# Mutating a nanobody against a DUF3168 domain-containing protein

The nanobody covered a largely helical face of its target, a DUF3168 domain-containing protein, where alanine and leucine side chains lay among lysines and polar residues. CDR1 and the framework rested on this face, CDR2 extended to the target's C-terminal tail, and CDR3 approached a neighboring strand and loop. All structures and binding outcomes here were computed, with nothing measured experimentally.

Target sequence: MANANDWATDLENTVTALVKAKTLTQLKKTYPKIAITNEGENSGQAVFPTVYIHLLSPAEQGQTLDGQTINALLATFQVDVTTNTSKSDCRKVMAVITDTFKKMRFQGNAIPEFSISNKVHKSTARFRRMIAANDRLM

Starting nanobody: QVQLVESGGGLVQPGGSLRLSCVDSRSTSSYVLENWYRQAPGKERELVAALSKNGFTFYADSVKGRFTISRDNAKNTVYLQMRDLKPEDTAVYYCNLISSSGKAEDPWGQGTQVTVSS

Co-folded model of the target and the binder:
């Protein structure tokens, strides 16, 4: 129902905005054109570096009678960092993002995935945490 | 152009309280997080508190339990209630609105000075 989708959308927007609030000033010192976003398409213009954050389908935790009540969710965020310069820049940006998610009490993968396609370097990591309604993301 | 206006700063003794206000005159729905930052002389700006439209909050460890962020939708105003103020809280305080969009940095308010000294 719309309540579960609205909650997930709100959580994704909030985590994305909080990551921006904690990191953009630092990252723009080195990467003035960096974008951090949860809008998932290449919107016609490639911006580099880009940090794409999106919520994967959360696994429900707790009981629901009709699918409308959610007590807590295991939330998994996927983060893709893309650069058009180097693998090193991709890793440096991902390291800042990873530290930020850990400070928000997310557990991350041990090793981010890495790939190259069409001179674009991409790193992908996943971060997960149990989140209750109205949770403080401290 | 839309502007953020901070107010409520001042000189206060240690242990005192202040409530900062930020009037948000922006009309765009793209903002999802309302923040308070502070900057002490010679230091980097740091995030102090954040409030999402859904009630998610964040507080820096240094202010946790002493500061409360809130919003009055009728007044289009974000508050930072500061209690048990300490000299290390002395800084210029800024409010800021953040969107999930990555295309442009969100604008800063003008700031309000908070000075904690005896």

Numbering runs sequentially along each chain, without an antibody scheme. Each mutant was built on the working design, the best nanobody up to that point.

## The CDRs along the helical face

The first mutant carried G102→A, at a CDR3 glycine that grazed target K20, A35, I36 and T37. The mutation was predicted to be tolerated and was not kept. A102 lay against target T37 and hydrogen-bonded to it through the backbone. Binder S100 gained a backbone bond with target N38, and binder D106 a salt bridge with target K20. Losing the bond between binder T57 and target L137 may have offset these gains.

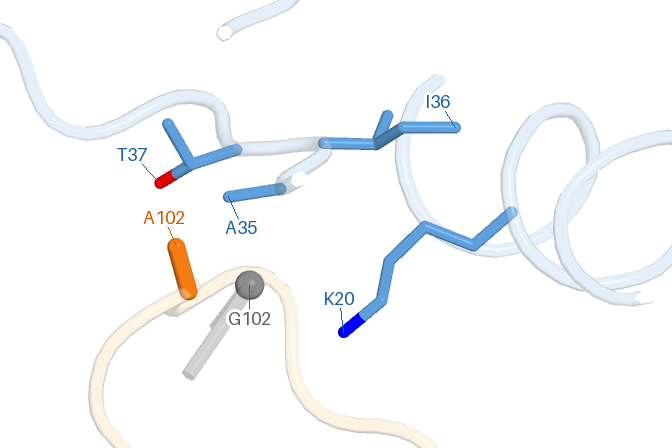
G102→A is shown with the old residue in gray, the new in orange, and target K20, A35, I36 and T37 in blue. Dashes in these pictures mark polar contacts in a single prediction; some don't hold up in repeat predictions, and the text doesn't count them.

The next mutant combined L33→S, N35→T, Y59→F and S100→L. Only L33 had been firmly engaged, against target A17 and L18. Predicted binding was about the same, so the working design stayed. S33 gave up most of that packing, while L100 settled against target N13, T16 and N38, suggesting that loss and gain roughly canceled.

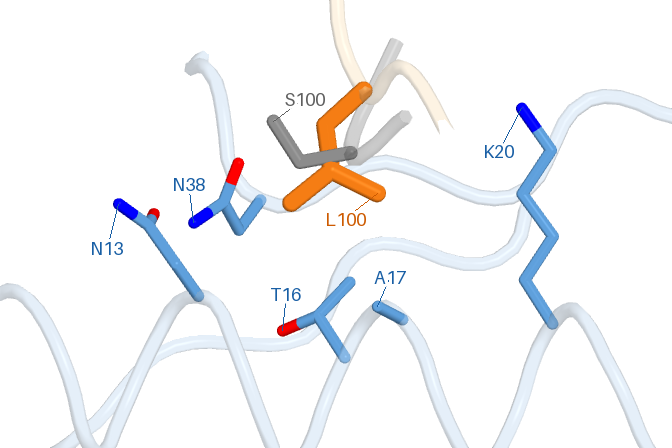
S100→L is shown beside target N13, T16, A17, K20 and N38.

S100→Y, S101→W, G102→K and E105→D all fell in CDR3. The backbone of S101 had hydrogen-bonded to target K20, and the others had made glancing contacts. This mutant was predicted to bind worse. It could not be placed reliably on the target; a run of bulky side chains may have crowded the loop.

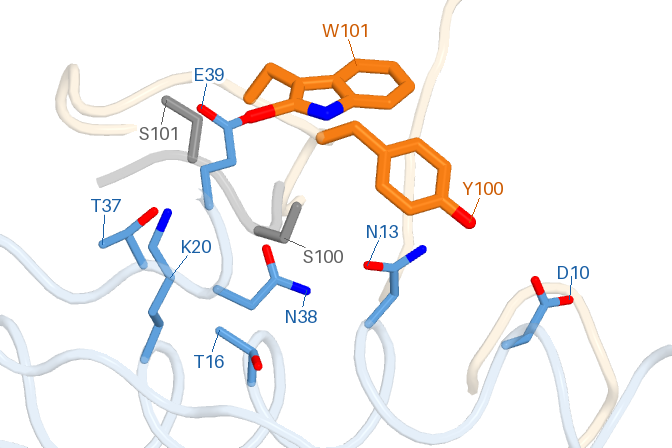
S101→W and S100→Y appear with target residues including N13, K20, N38 and E39.

L33→F and F58→L came with S101→D and G102→N. L33 and F58 had shared target L18, also reaching target A17 and K22 respectively, while the CDR3 pair had lain by target K20. The set was computed to be strongly unfavorable. No dependable pose emerged, so disturbed packing around target L18 was only one possible cause.

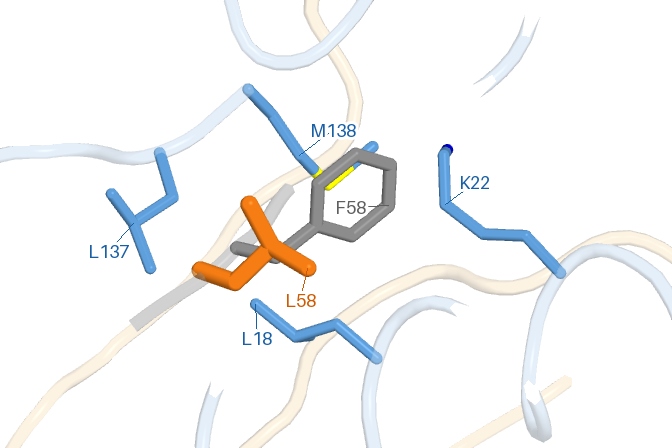
F58→L is shown near target L18, K22, L137 and M138.

V32→I enlarged a CDR1 side chain that rested on target N13. Predicted binding hardly changed, and valine was retained. Isoleucine met the same asparagine, its extra carbon apparently finding nothing new to cover, and binder S101 lost its bond to target K20.

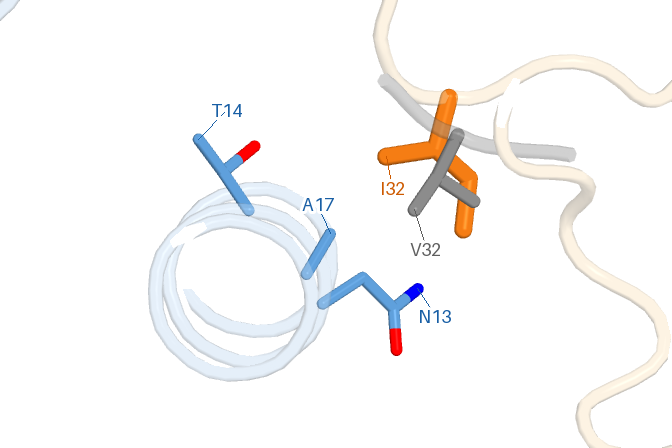
V32→I appears beside target N13, T14 and A17.

A50→S added a hydroxyl to a CDR2 residue at the edge of target L18. It was predicted to be tolerated and was not adopted. Serine stayed just as peripheral, which probably explained the indifference, although binder K64 lost contact with target M138.

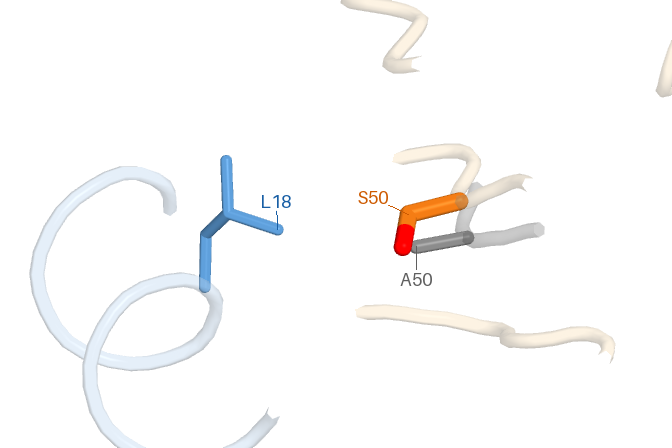
A50→S is shown next to target L18.

Another mutant joined L33→Y, S99→T, S100→R and E105→R. L33 had covered target A17 and L18, the S99 backbone had bonded to target K20, and S100 and E105 had skimmed surfaces that included target K20 and K28, respectively. Predicted binding was far weaker. With no trustworthy pose, the cause remained open, though arginines near lysines or a bulky ring against the helix could have contributed.

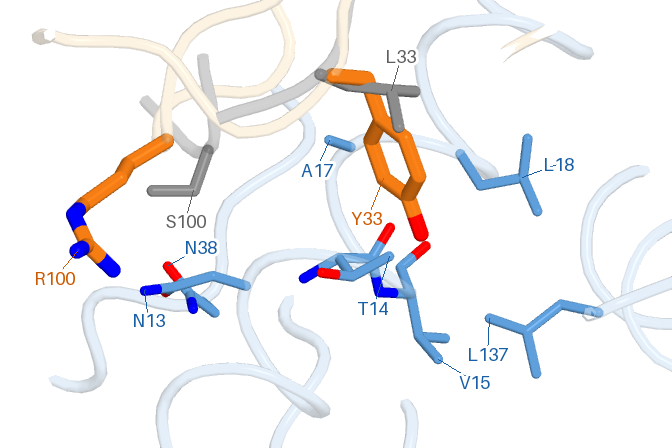
L33→Y and S100→R are laid onto the earlier design's pose, near target N13, A17, L18 and N38.

## The neighborhoods of target K20 and L18

S100→P replaced a CDR3 serine in light contact with target N13, T16, K20 and N38. The mutation was predicted to be advantageous and entered the working design. Proline nestled against target N13, T16 and N38, pairing backbones with the last. Binder S101, G102 and D106 gained polar contacts with target E39, T37 and K20, respectively. Earlier mutants had made several of these contacts without benefit, so proline's restriction of the backbone may have mattered too.

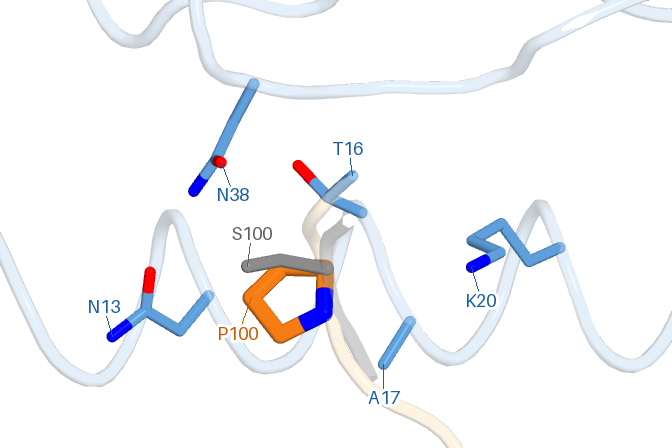
S100→P is shown among target N13, T16, A17, K20 and N38.

L33→P put a proline in CDR1, where leucine had lain against target A17 and L18. It was computed to be neutral and was not carried forward. P33 made no lasting contact, and binder Y37 lost its hydrogen bond to target A21. New bonds from binder S52 and N54 to target D10 may have compensated.

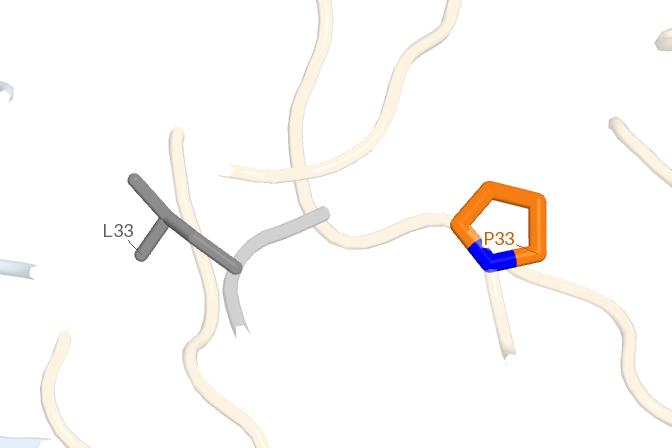
L33→P is shown with the old binder laid onto the new pose.

S52→Q, F58→V, G102→N and D106→W were tried together. S52 had touched target T14 and F58 target L18, while G102 had bonded to target T37 and D106 had paired with target K20. The combination was predicted to be severely damaging. Its placement was uncertain, but removing both an aromatic ring and a lysine's charge partner offered a plausible explanation.

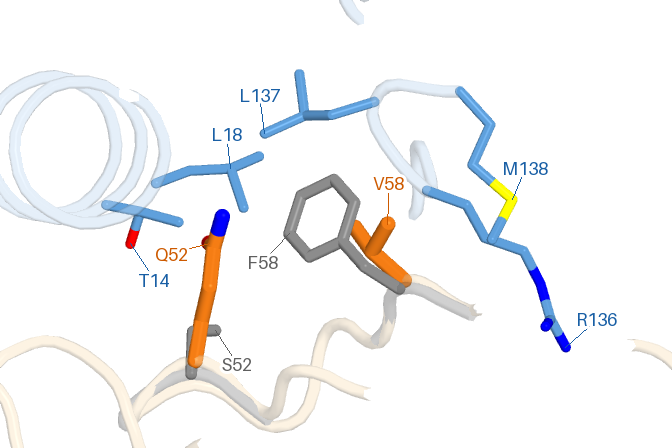
F58→V and S52→Q are laid onto the earlier design's pose, beside target T14, L18, R136, L137 and M138.

S99→D introduced a negative charge at a residue whose backbone bonded to target K20. Predicted binding was stronger, and this mutant became the working design. D99 kept that bond, binder P100 reached target A17, and the backbone of binder S101 switched from target K20 to T37. The aspartate formed no salt bridge, so it may have acted through loop shape or longer-range attraction to the lysine.

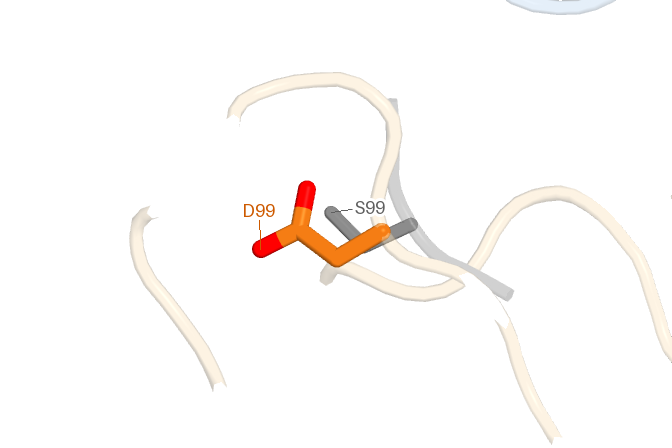
S99→D is shown in close-up on the binder.

V32→N, F58→W, G102→A and A104→V followed. V32 had contacted target N13 and A17, and F58 target L18, K22 and M138; G102 had only brushed the target, and A104 had no regular partner. The mutant was predicted to bind better, and all four mutations were kept.

W58 covered the same residues with a larger ring, A102 made a backbone bond to target K20, and neither N32 nor V104 held a contact. Binder K103 moved against target A35 and T37, and binder E105 replaced D106 as the salt-bridge partner of target K20. Greater burial or the rearranged CDR3 could have helped, but no single mutation could be credited.

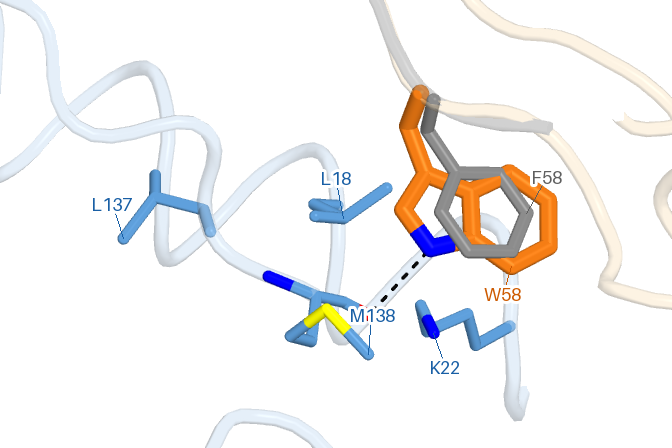
F58→W appears with target L18, K22, L137 and M138.

## From the target's tail to its N38–E39 loop

Y59→L changed a CDR2 residue with no persistent target contact. It was predicted to be tolerated, leaving the working design unchanged. Leucine found no partner either, consistent with a position outside the main interface.

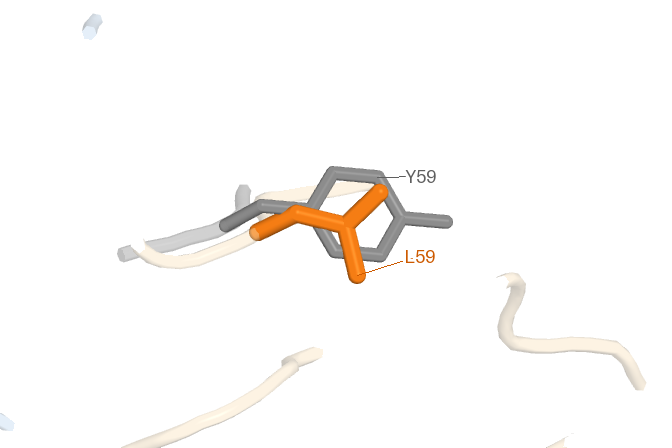
Y59→L is shown in close-up on the binder.

F56→M, W58→Y, I98→E and P100→S altered residues across the site. The aromatics had spanned target L18 and the tail, I98 had covered target A17, K20 and A21, and P100 had sat on target N13, T16 and A17. Predicted binding was much weaker.

Y58 hydrogen-bonded to target K22, E98 formed a salt bridge with target K20, and S100 bonded to target N13 and N38. However, M56 retained only target L137, and E98 no longer covered target A21. Polar groups must shed water to enter an interface, and the new bonds probably failed to repay that cost and the lost packing.

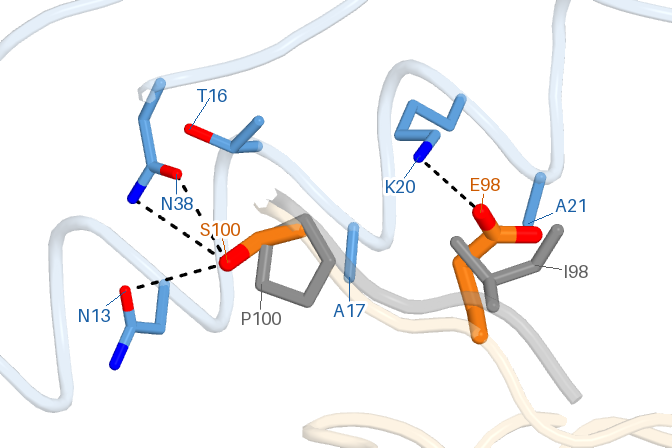
P100→S and I98→E are shown with target N13, T16, A17, K20, A21 and N38.

L33→H, Y59→G, I98→L and S101→D made up the next mutant. L33 and I98 had both contacted target A17, S101 had bonded to target T37, and Y59 had stood clear. The set was computed to be highly unfavorable. H33 left target L18, L98 left target A17, and D101 kept its backbone bond but lay close to the like charge of target E39. Repulsion and poorer coverage of the helix were plausible causes, though neither was isolated.

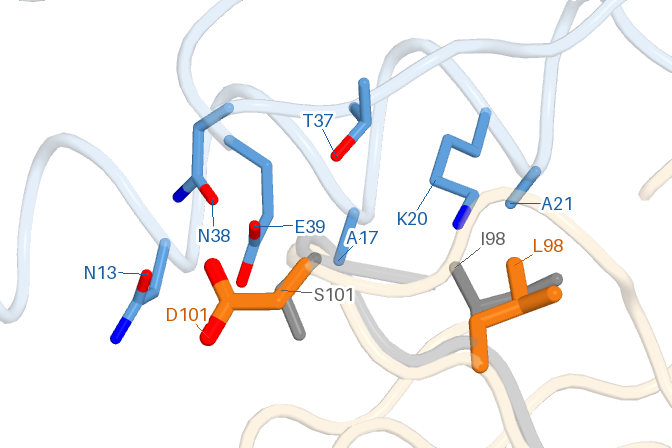
I98→L and S101→D appear with target residues including A17, K20, T37 and E39.

P100→R exchanged the proline on target N13, T16 and A17 for a long, positively charged side chain. The mutant was predicted to bind worse. Arginine made a salt bridge with target E39 and further hydrogen bonds, but left target A17, while binder A102 lost its bond to target K20 and binder K103 left target A35. The added polar contacts seemed to be worth less than proline's compact fit and rigidity.

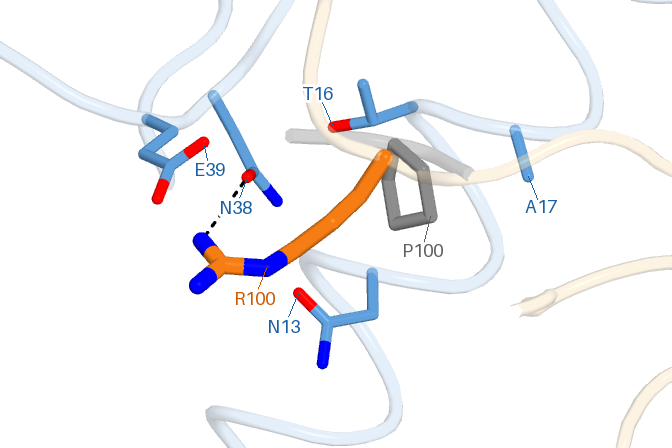
P100→R is shown beside target N13, T16, A17, N38 and E39.

Y31→R and A50→L were combined with F56→L and I98→V. Y31 had grazed target D10 and N13, and A50 target L18. F56 had covered target T14, L18, R136 and L137, and I98 target A17, K20 and A21. The mutations were predicted to be damaging as a set.

R31 paired with target E39, and L50 reached target A17 and L18. Yet L56 lost target L18 and R136, V98 lost target A21, and binder Y37 and N54 lost their hydrogen bonds. The smaller side chains at 56 and 98 may have cost more than the additions returned.

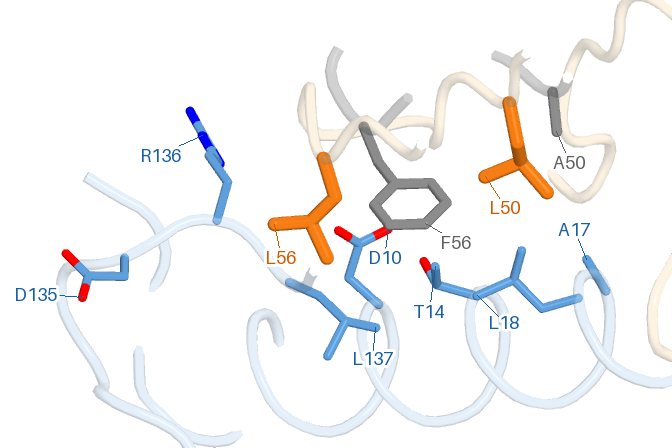
F56→L and A50→L appear with target residues including T14, A17, L18, R136 and L137.

## The interface as a whole

The best design carried V32→N, F58→W, S99→D, S100→P, G102→A and A104→V. It was predicted to bind far better than the starting nanobody, with a confidently modelled interface.

Best design: QVQLVESGGGLVQPGGSLRLSCVDSRSTSSYNLENWYRQAPGKERELVAALSKNGFTWYADSVKGRFTISRDNAKNTVYLQMRDLKPEDTAVYYCNLIDPSAKVEDPWGQGTQVTVSS

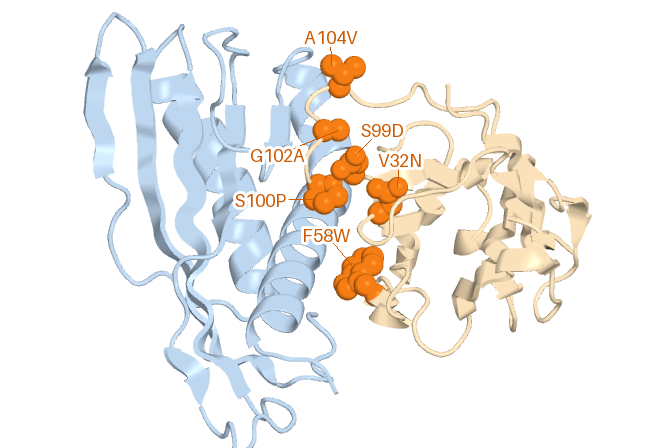
The whole final complex is shown with the target in pale blue, the binder in pale orange, and side chains that differ from the start as orange spheres.

The predictions favored hydrophobic coverage of the helix: binder F56 and W58 between target L18 and the tail, and binder I98 across target A17, K20 and A21. Smaller side chains at 56 and 58, or replacements at 98, appeared only in mutants with weaker predicted binding, though always alongside other mutations. Around this center, binder N54, Y37 and E44 made polar contacts with target D10, A21 and K29, respectively.

In CDR3, the predictions favored a rigid proline at 100 and an aspartate at 99, the only gains traced to single mutations. In the best design, this loop offered backbone bonds to target K20, T37 and N38, plus an acidic partner for that lysine. Binder positions 32 and 59 were permissive, and 33 accepted serine or proline, whereas aromatic rings there occurred only in unfavorable combinations. The predictions argued against crowding CDR3 with bulky residues, against trading snug packing for extra polar bonds and, more tentatively, against an acid at binder position 101 beside target E39.